The target is a bacterial cysteine-rich CPCC domain-containing protein.

Target sequence: MAVDASLHACPCCGKRTLPERGHYDICDNCDWEDDPSQESSPDRGGGANVVSLEEARKNYAKYGVSDPVDCTR

Starting nanobody, numbered sequentially along its chain: QVQLQESGGGLVQAGGSLRLSCAASGRTSSIYAMGWYRQAPGKEREFVATISRRGRTNYADSVKGRFTISRDNAKNTVYLQMNSLKPEDTAVYYCAAIRSKRDYRLGGGVENVAYWGQGTQVTVSS

In silico complex, binder last:
């Protein structure tokens, strides 16, 4: 099967920035690292991202990034 | 896979400056941070500087105030501006890529580096 060239939506921000889902690629828009365990357990922090996916989504809505503590924006 | 290509090394007099460049290619979406390490003859490879995708920088104490790391995300390229060079800065400088935010948080140890460049020689003469 040919590789789909279209990008996949980031679980945090919804933008199509990921070449694949669940492969730890980092979203160019919000900086979320696509850890499949954190998508499966959205309340869990301490994975590839310090913040949970739930927290990252709130951060994105408010600050435009998944974790503003790691950013000077 | 990620490939790293260094450039900009050479011979310079003490007090002089050099700018190193490192271009990343391949699956660069898997890289959170890039940086520079160096290895002098007879010594272990040591941390010099890193920069994250978000622009957060870290420096070894021995280079703070003299070296500046910067990043052009559009080109997947990092730069090391080295000013006020000293003979003790003589080393092979290696570009490094750190794959995950977790490995970046663990610090600048060589064990946290996922990809290395081939190295570029910097020689500072007195």
């Amino acid at each position: 099967m040919a590789v789909d060239a279209s990008l996949h939506a980031c679980p945090c921000c919804g933008k199509r920035t990921l070449p694949e889902r669940g492969h730890y690629d980092i979203c160019d828009n919000c900086d979320w690292e696509d850890d499949p365990s954190q998508e499966s357990s959205p309340d869990r922090g301490g994975g590839a991202n310090v913040v949970s996916l739930e927290e990252a989504r709130k951060n994105y809505a408010k600050y435009g990034v998944s974790d503003p503590v790691d950013c000077t924006r | 896979q990620v490939q790293l290509q260094e450039s900009g090394g050479g011979l310079v007099q003490a007090g002089g400056s050099l700018r190193l460049s490192c271009a990343a290619s391949g699956r660069t979406s898997s890289i959170y941070a890039m940086g520079w390490y160096r290895q002098a003859p007879g010594k272990e490879r040591e941390f010099v500087a890193t920069i994250s995708r978000r622009g957060r920088t870290n420096y070894a104490d021995s280079v703070k105030g003299r070296f500046t790391i910067s990043r052009d995300n559009a080109k997947n390229t990092v730069y090391l501006q080295m000013n006020s060079l000293k003979p003790e800065d003589t080393a092979v400088y290696y570009c490094a890529a750190i794959r995950s935010k977790r490995d970046y948080r663990l610090g600048g140890g060589v064990e946290n580096v996922a990809y290395w460049g081939q190295g570029t020689q910097v020689t500072v003469s007195s």

Every structure and binding outcome here comes from computed prediction, not measurement.

Step 1. When introduced into the starting nanobody, our first template, lysine in place of Arg54, aspartate in place of Ser100 and glutamate in place of Lys101 impair predicted binding. In the template, Arg54 of CDR2 forms a salt bridge with target Asp31, while Lys101 of CDR3 hydrogen-bonds with target Asp31, Glu33 and Asn49. The variant has no reliable pose. Its new carboxylates may be repelled by this acidic surface, and we keep the template.

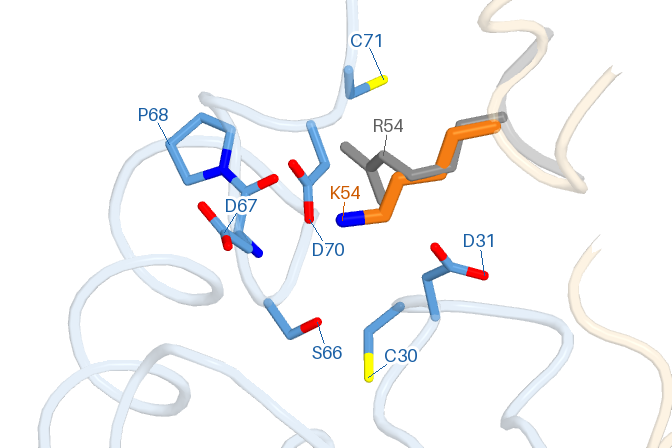
Lysine (orange) in place of Arg54 (gray), overlaid on the template's pose, with target residues including Asp31 and Cys71 (blue). Dashes in these pictures mark polar contacts in a single prediction; the discussion ignores those that don't recur across predictions.

Step 2. Our model suggests that valine in place of Ser29 hinders recognition of the target. This CDR1 serine hydrogen-bonds to target Asp25 and pairs backbone to backbone with target Ile26. Valine has no hydroxyl to offer the aspartate, which may be why the variant cannot be placed with confidence.

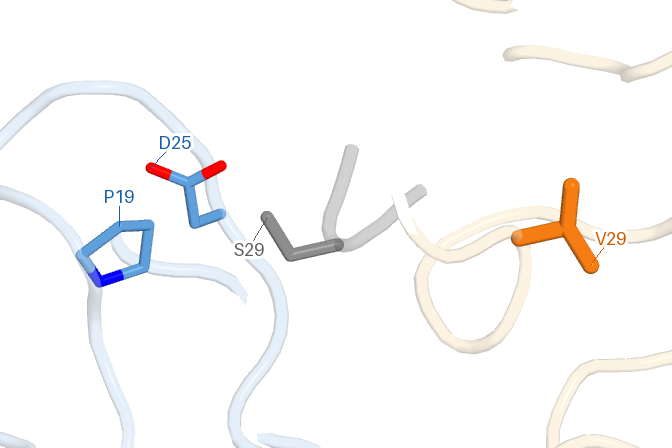
Valine in place of Ser29, overlaid on the template's pose near target Pro19 and Asp25.

Step 3. If we introduce alanine in place of Ser29, lysine in place of Ile31 and glutamine in place of Lys101, we see looser predicted binding. No dependable pose emerges. Losing the serine hydroxyl or the charge of Lys101 could matter, as could putting a charge beside target Ile26, which Ile31 grazes.

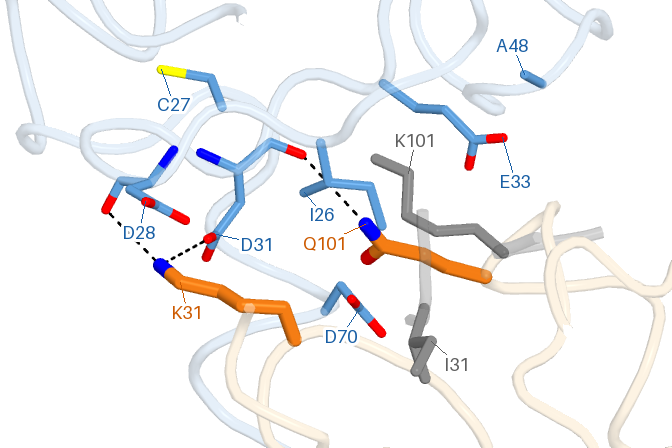
Glutamine in place of Lys101 and lysine in place of Ile31, with target Ile26, Asp31 and Glu33.

Step 4. Next come alanine in place of Ser52 and tyrosine in place of Arg54. Predicted affinity is about the same. Neither residue at position 52 makes a lasting contact. Tyr54 gives up the salt bridge but still lies against target Asp31 and Cys71 and adds Thr72, while binder Arg102 gains a hydrogen bond to the backbone of target Gly46. These gains may offset the loss, and the template stays.

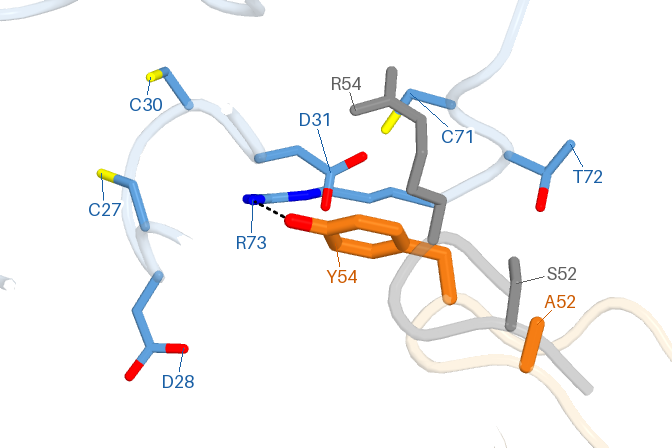
Tyrosine in place of Arg54 and alanine in place of Ser52, with target Asp31, Cys71 and Thr72.

Step 5. Introduced into CDR3, tyrosine in place of Arg105 impairs predicted binding. The arginine only brushes target Ala48 and Val50, and the variant's pose is uncertain, so the contacts do not explain the loss.

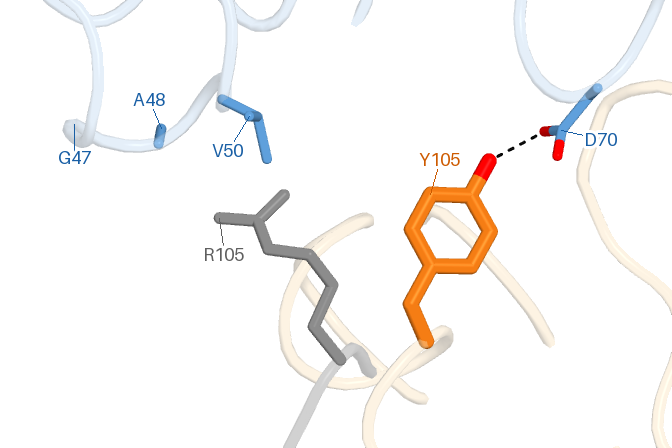
Tyrosine in place of Arg105, with target Ala48, Val50 and Asp70.

Step 6. The model suggests that lysine in place of Arg27, with tryptophan in place of both Ile31 and Arg105, hinders recognition. Arg27 of CDR1 forms salt bridges with target Glu20 and Asp25, whereas the variant finds no convincing pose. Lysine may span the two carboxylates less well than arginine's broad guanidinium group, though the bulky tryptophans could also contribute.

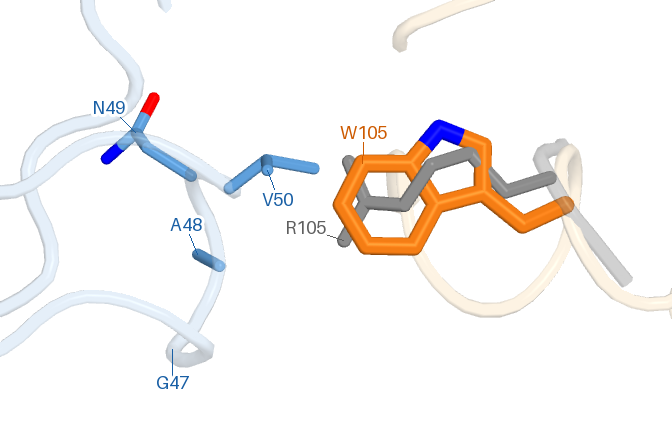
Tryptophan in place of Arg105, overlaid on the template's pose near target Ala48 and Val50.

Step 7. If we put glycine in place of Ser100, we see much tighter predicted binding. The serine grazes target Glu33, and glycine only grazes Glu33 and Ile26. The gains lie elsewhere: binder Tyr32 and Tyr104 now rest against target Cys71, and binder Arg105 hydrogen-bonds to the backbone of target Ala48. Glycine's small size and backbone freedom plausibly let CDR3 settle closer. This variant becomes the template.

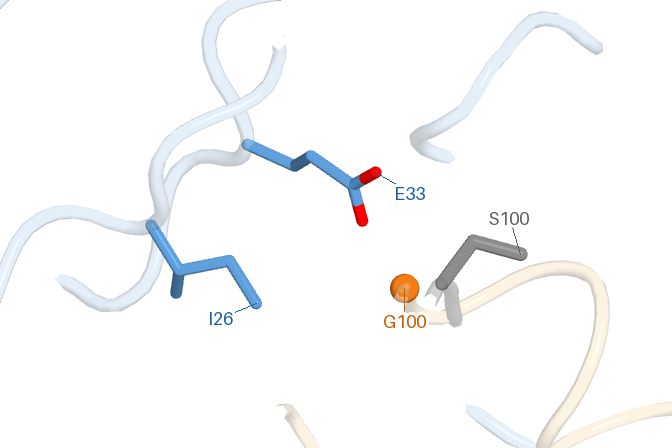
Glycine in place of Ser100, with target Ile26 and Glu33.

Step 8. The mutations are proline in place of Arg53 and proline in place of Gly108. Predicted affinity improves. Arg53 contacts target Ile26 and forms a salt bridge with Asp28, while Pro53 merely skims target Asp31. Both tyrosine contacts with target Cys71 also go, and position 108 has no stable contact before or after. The contacts do not explain the gain, although proline may usefully stiffen a loop. Both mutations enter the template.

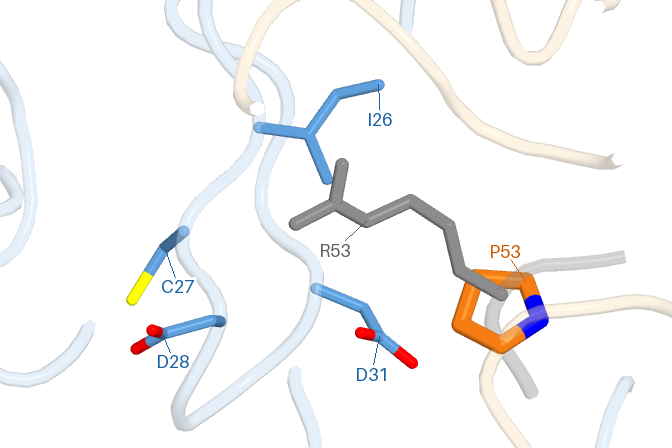
Proline in place of Arg53, with target Ile26, Asp28 and Asp31.

Step 9. When introduced into this template, leucine in place of Arg27 severely impairs predicted binding. Leucine cannot form the salt bridges to target Glu20 and Asp25, and no trustworthy pose remains, suggesting that those bridges anchor CDR1.

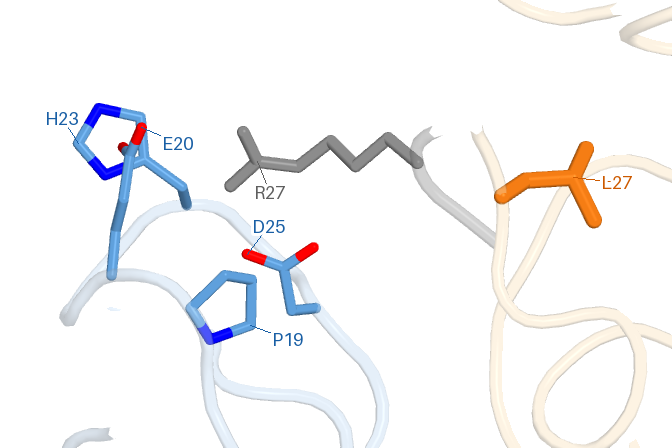
Leucine in place of Arg27, overlaid on the template's pose near target Glu20 and Asp25.

Step 10. Our model suggests that tyrosine in place of Arg56, lysine in place of Gly100 and arginine in place of Lys101 greatly hinder recognition. The variant cannot be placed reliably. Arg56 only brushes target Asp70, so likelier causes are losing the glycine or disturbing the hydrogen bonds of Lys101, but this step cannot separate them.

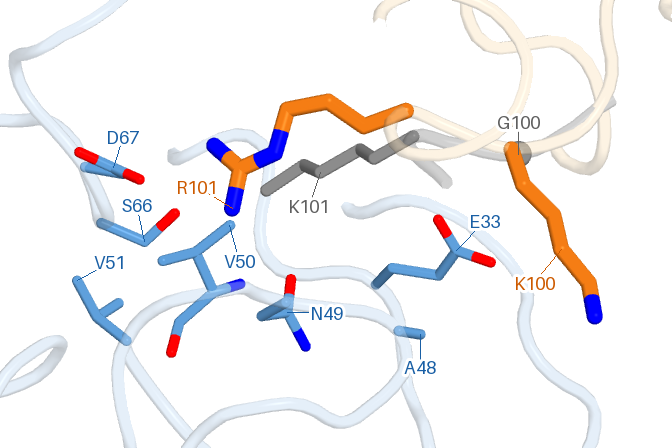
Arginine in place of Lys101 and lysine in place of Gly100, overlaid on the template's pose near target Glu33 and Asn49.

Step 11. If we restore arginine in place of Pro53, we see roughly steady predicted binding. The contacts with target Ile26 and the salt bridge to Asp28 return without evident benefit. This hints that the gain in step 8 owes more to Pro108. The template keeps Pro53.

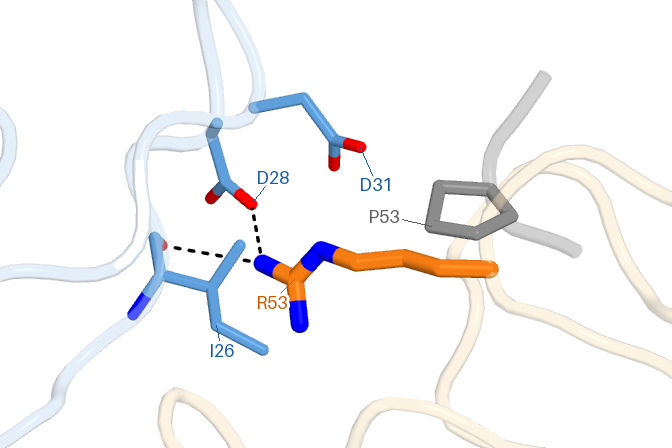
Arginine in place of Pro53, with target Ile26, Asp28 and Asp31.

Step 12. Next is glutamate in place of Tyr32, in CDR1. Predicted affinity worsens sharply. The tyrosine lies against target Ile26, whereas the variant has no settled pose. A carboxylate is probably a poor partner for a hydrophobic side chain with acidic neighbours.

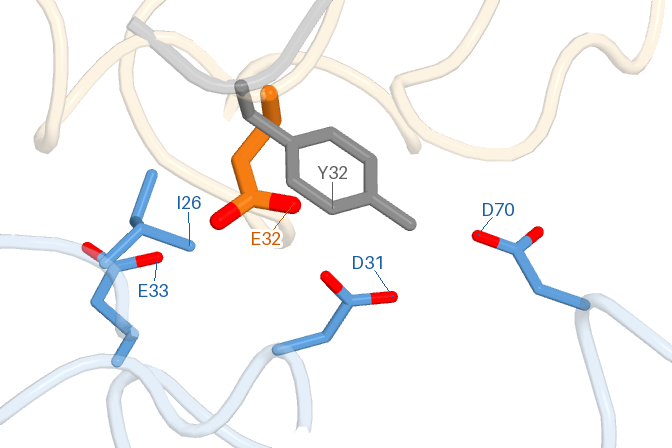
Glutamate in place of Tyr32, overlaid on the template's pose near target Ile26, Asp31 and Glu33.

Step 13. Introduced together, leucine in place of Ile31, glutamine in place of Pro53 and tyrosine in place of Gly100 severely impair predicted binding. All three template residues touch the target only lightly, and the new pose is unresolved. As in step 10, a large side chain at position 100 is a suspect, though not an isolated cause.

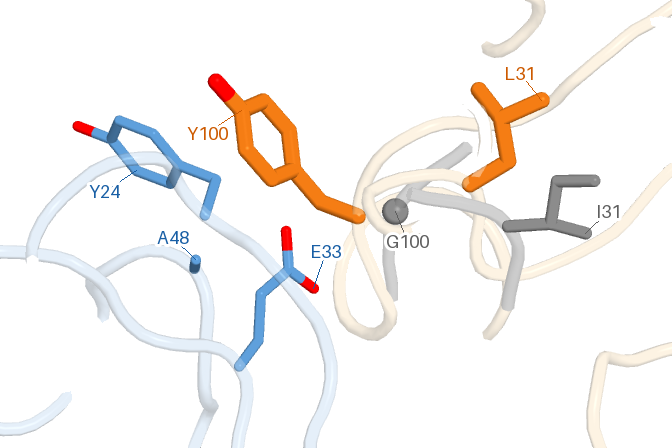
Tyrosine in place of Gly100 and leucine in place of Ile31, with target Tyr24, Glu33 and Ala48.

Step 14. The model suggests that glutamine in place of Arg27 and tyrosine in place of Ser30 greatly hinder recognition. Tyr30 rests on target Asp25, which the serine only skims, but Gln27 holds no lasting contact. The extra packing apparently cannot replace the salt bridges to target Glu20 and Asp25.

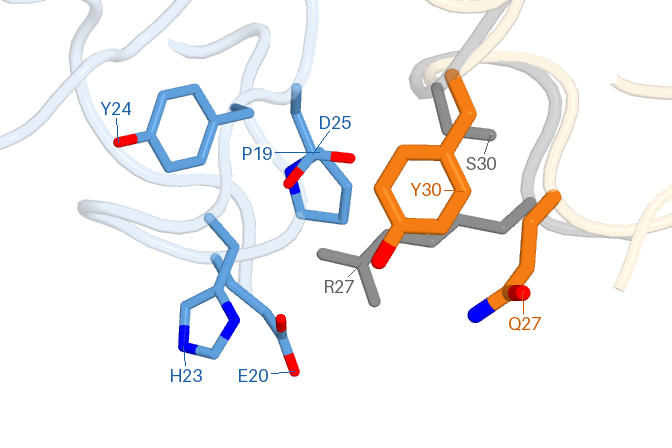
Glutamine in place of Arg27 and tyrosine in place of Ser30, with target Glu20 and Asp25.

Step 15. If we introduce lysine in place of Arg27 and histidine in place of Ser29, we see looser predicted binding. Lys27 loses the salt bridges despite its charge. His29 keeps the packing against target Pro19 and Asp25 and the backbone bond with Ile26, but loses the hydrogen bond to Asp25. Either loss could outweigh a new contact between binder Arg54 and target Val65.

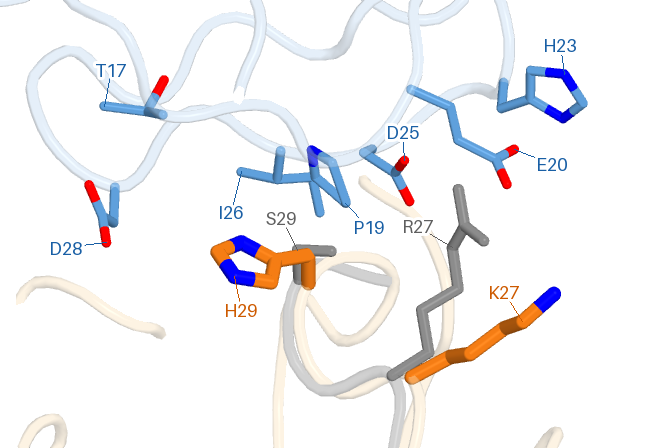
Histidine in place of Ser29 and lysine in place of Arg27, with target Pro19, Glu20 and Asp25.

Step 16. Here we have threonine in place of Ser29, glycine in place of Arg56 and lysine in place of Arg102. Predicted affinity improves. Thr29 preserves the serine's contacts, including the hydrogen bond to target Asp25. Position 56 shifts its faint contact from target Asp70 to Thr72 and Arg73, and position 102 still skims target Gly46 to Ala48. These contacts do not reveal which mutation helps, and all three join the template.

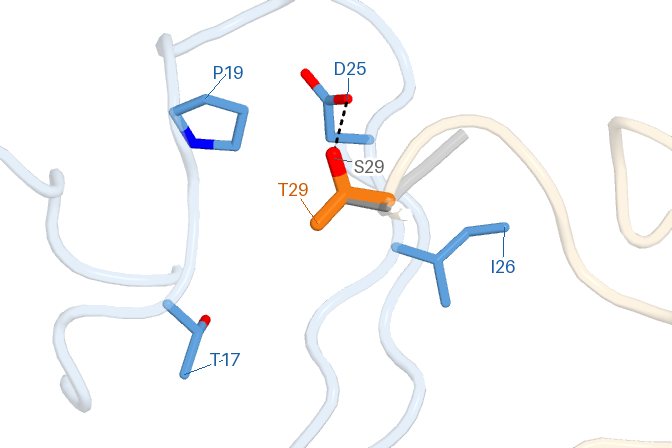
Threonine in place of Ser29, with target Pro19, Asp25 and Ile26.

Step 17. When introduced into this template, glutamine in place of both Arg27 and Tyr104 severely impairs predicted binding. No credible pose is found. Besides the arginine that bridges target Glu20 and Asp25, the variant lacks the tyrosine that lies against target Arg73 and hydrogen-bonds to its backbone. Both losses may count.

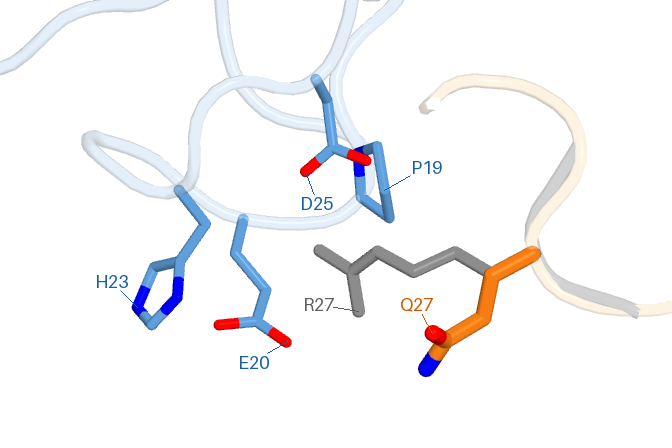
Glutamine in place of Arg27, overlaid on the template's pose near target Glu20 and Asp25.

Step 18. Our model suggests that valine in place of Tyr32 greatly hinders recognition. The tyrosine's contact with target Ile26 gives way to an uncertain pose. Since both valine and glutamate fare badly, the position probably needs the ring's reach and breadth, which a small hydrophobic group cannot supply.

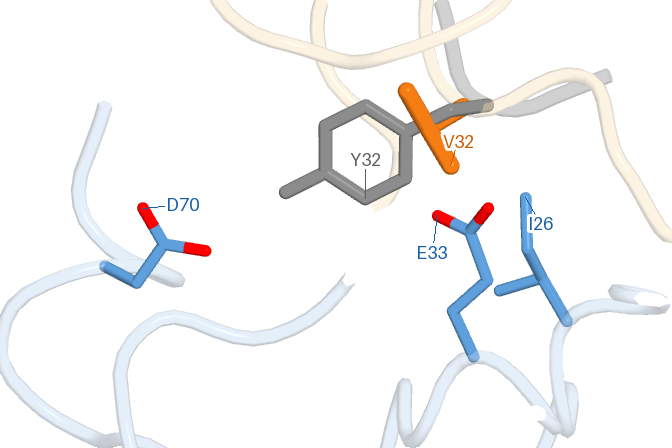
Valine in place of Tyr32, overlaid on the template's pose near target Ile26 and Glu33.

Step 19. If we put asparagine in place of Arg27, we see much looser predicted binding. The variant has no dependable pose, and a short, neutral amide presumably cannot hold target Glu20 and Asp25 as arginine does.

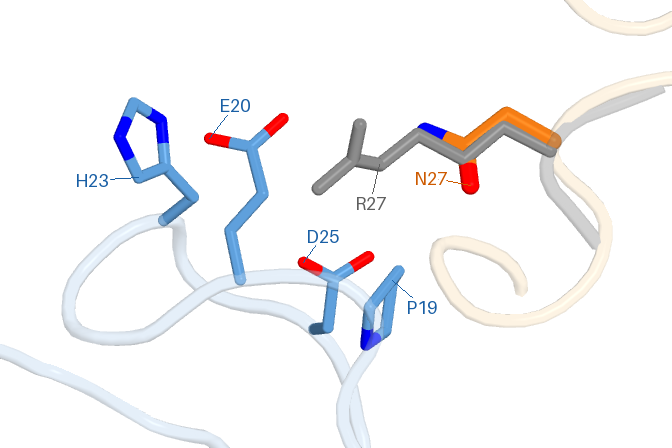
Asparagine in place of Arg27, overlaid on the template's pose near target Glu20 and Asp25.

The best design is the template from step 16, carrying Thr29, Pro53, Gly56, Gly100, Lys102 and Pro108. It is predicted to bind far better than the starting nanobody, with moderate confidence in the modelled interface.

Final sequence: QVQLQESGGGLVQAGGSLRLSCAASGRTTSIYAMGWYRQAPGKEREFVATISPRGGTNYADSVKGRFTISRDNAKNTVYLQMNSLKPEDTAVYYCAAIRGKKDYRLGPGVENVAYWGQGTQVTVSS

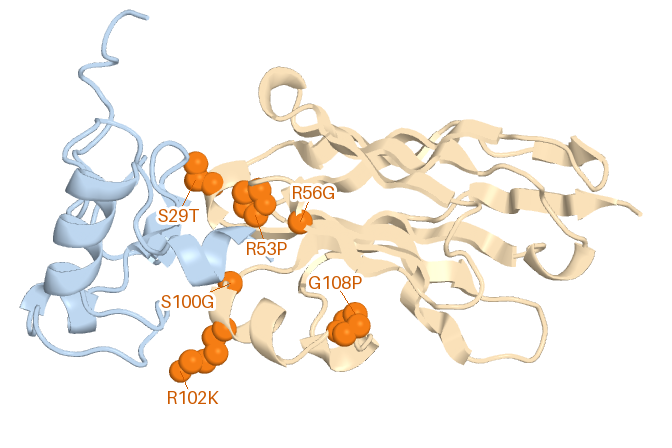
The final complex, with the target pale blue, the binder pale orange and side chains that differ from the start as orange spheres.

The predictions favor a binder that meets this target's acidic residues with well-placed positive charges. In CDR1, that means arginine at position 27 for target Glu20 and Asp25, supported by a small hydroxyl-bearing residue at 29 for Asp25 and tyrosine at 32 against target Ile26. In CDR2, Arg54 pairs with target Asp31, although tyrosine is tolerated alongside Ala52, and position 53 accepts proline or arginine.

In CDR3, the predictions favor glycine at 100, arginine at 105 and probably proline at 108. In the final model, binder Arg99 forms a salt bridge with target Glu33, binder Lys101 forms one with target Asp70, and binder Ser52 and Tyr104 hydrogen-bond to the backbone of target Arg73, though no step tests these residues alone. The changes to avoid are replacing Arg27, even with lysine, removing the hydroxyl at 29 or the ring at 32 and, on the less direct evidence of combined mutations, putting bulk at 100 or negative charge at 100 and 101.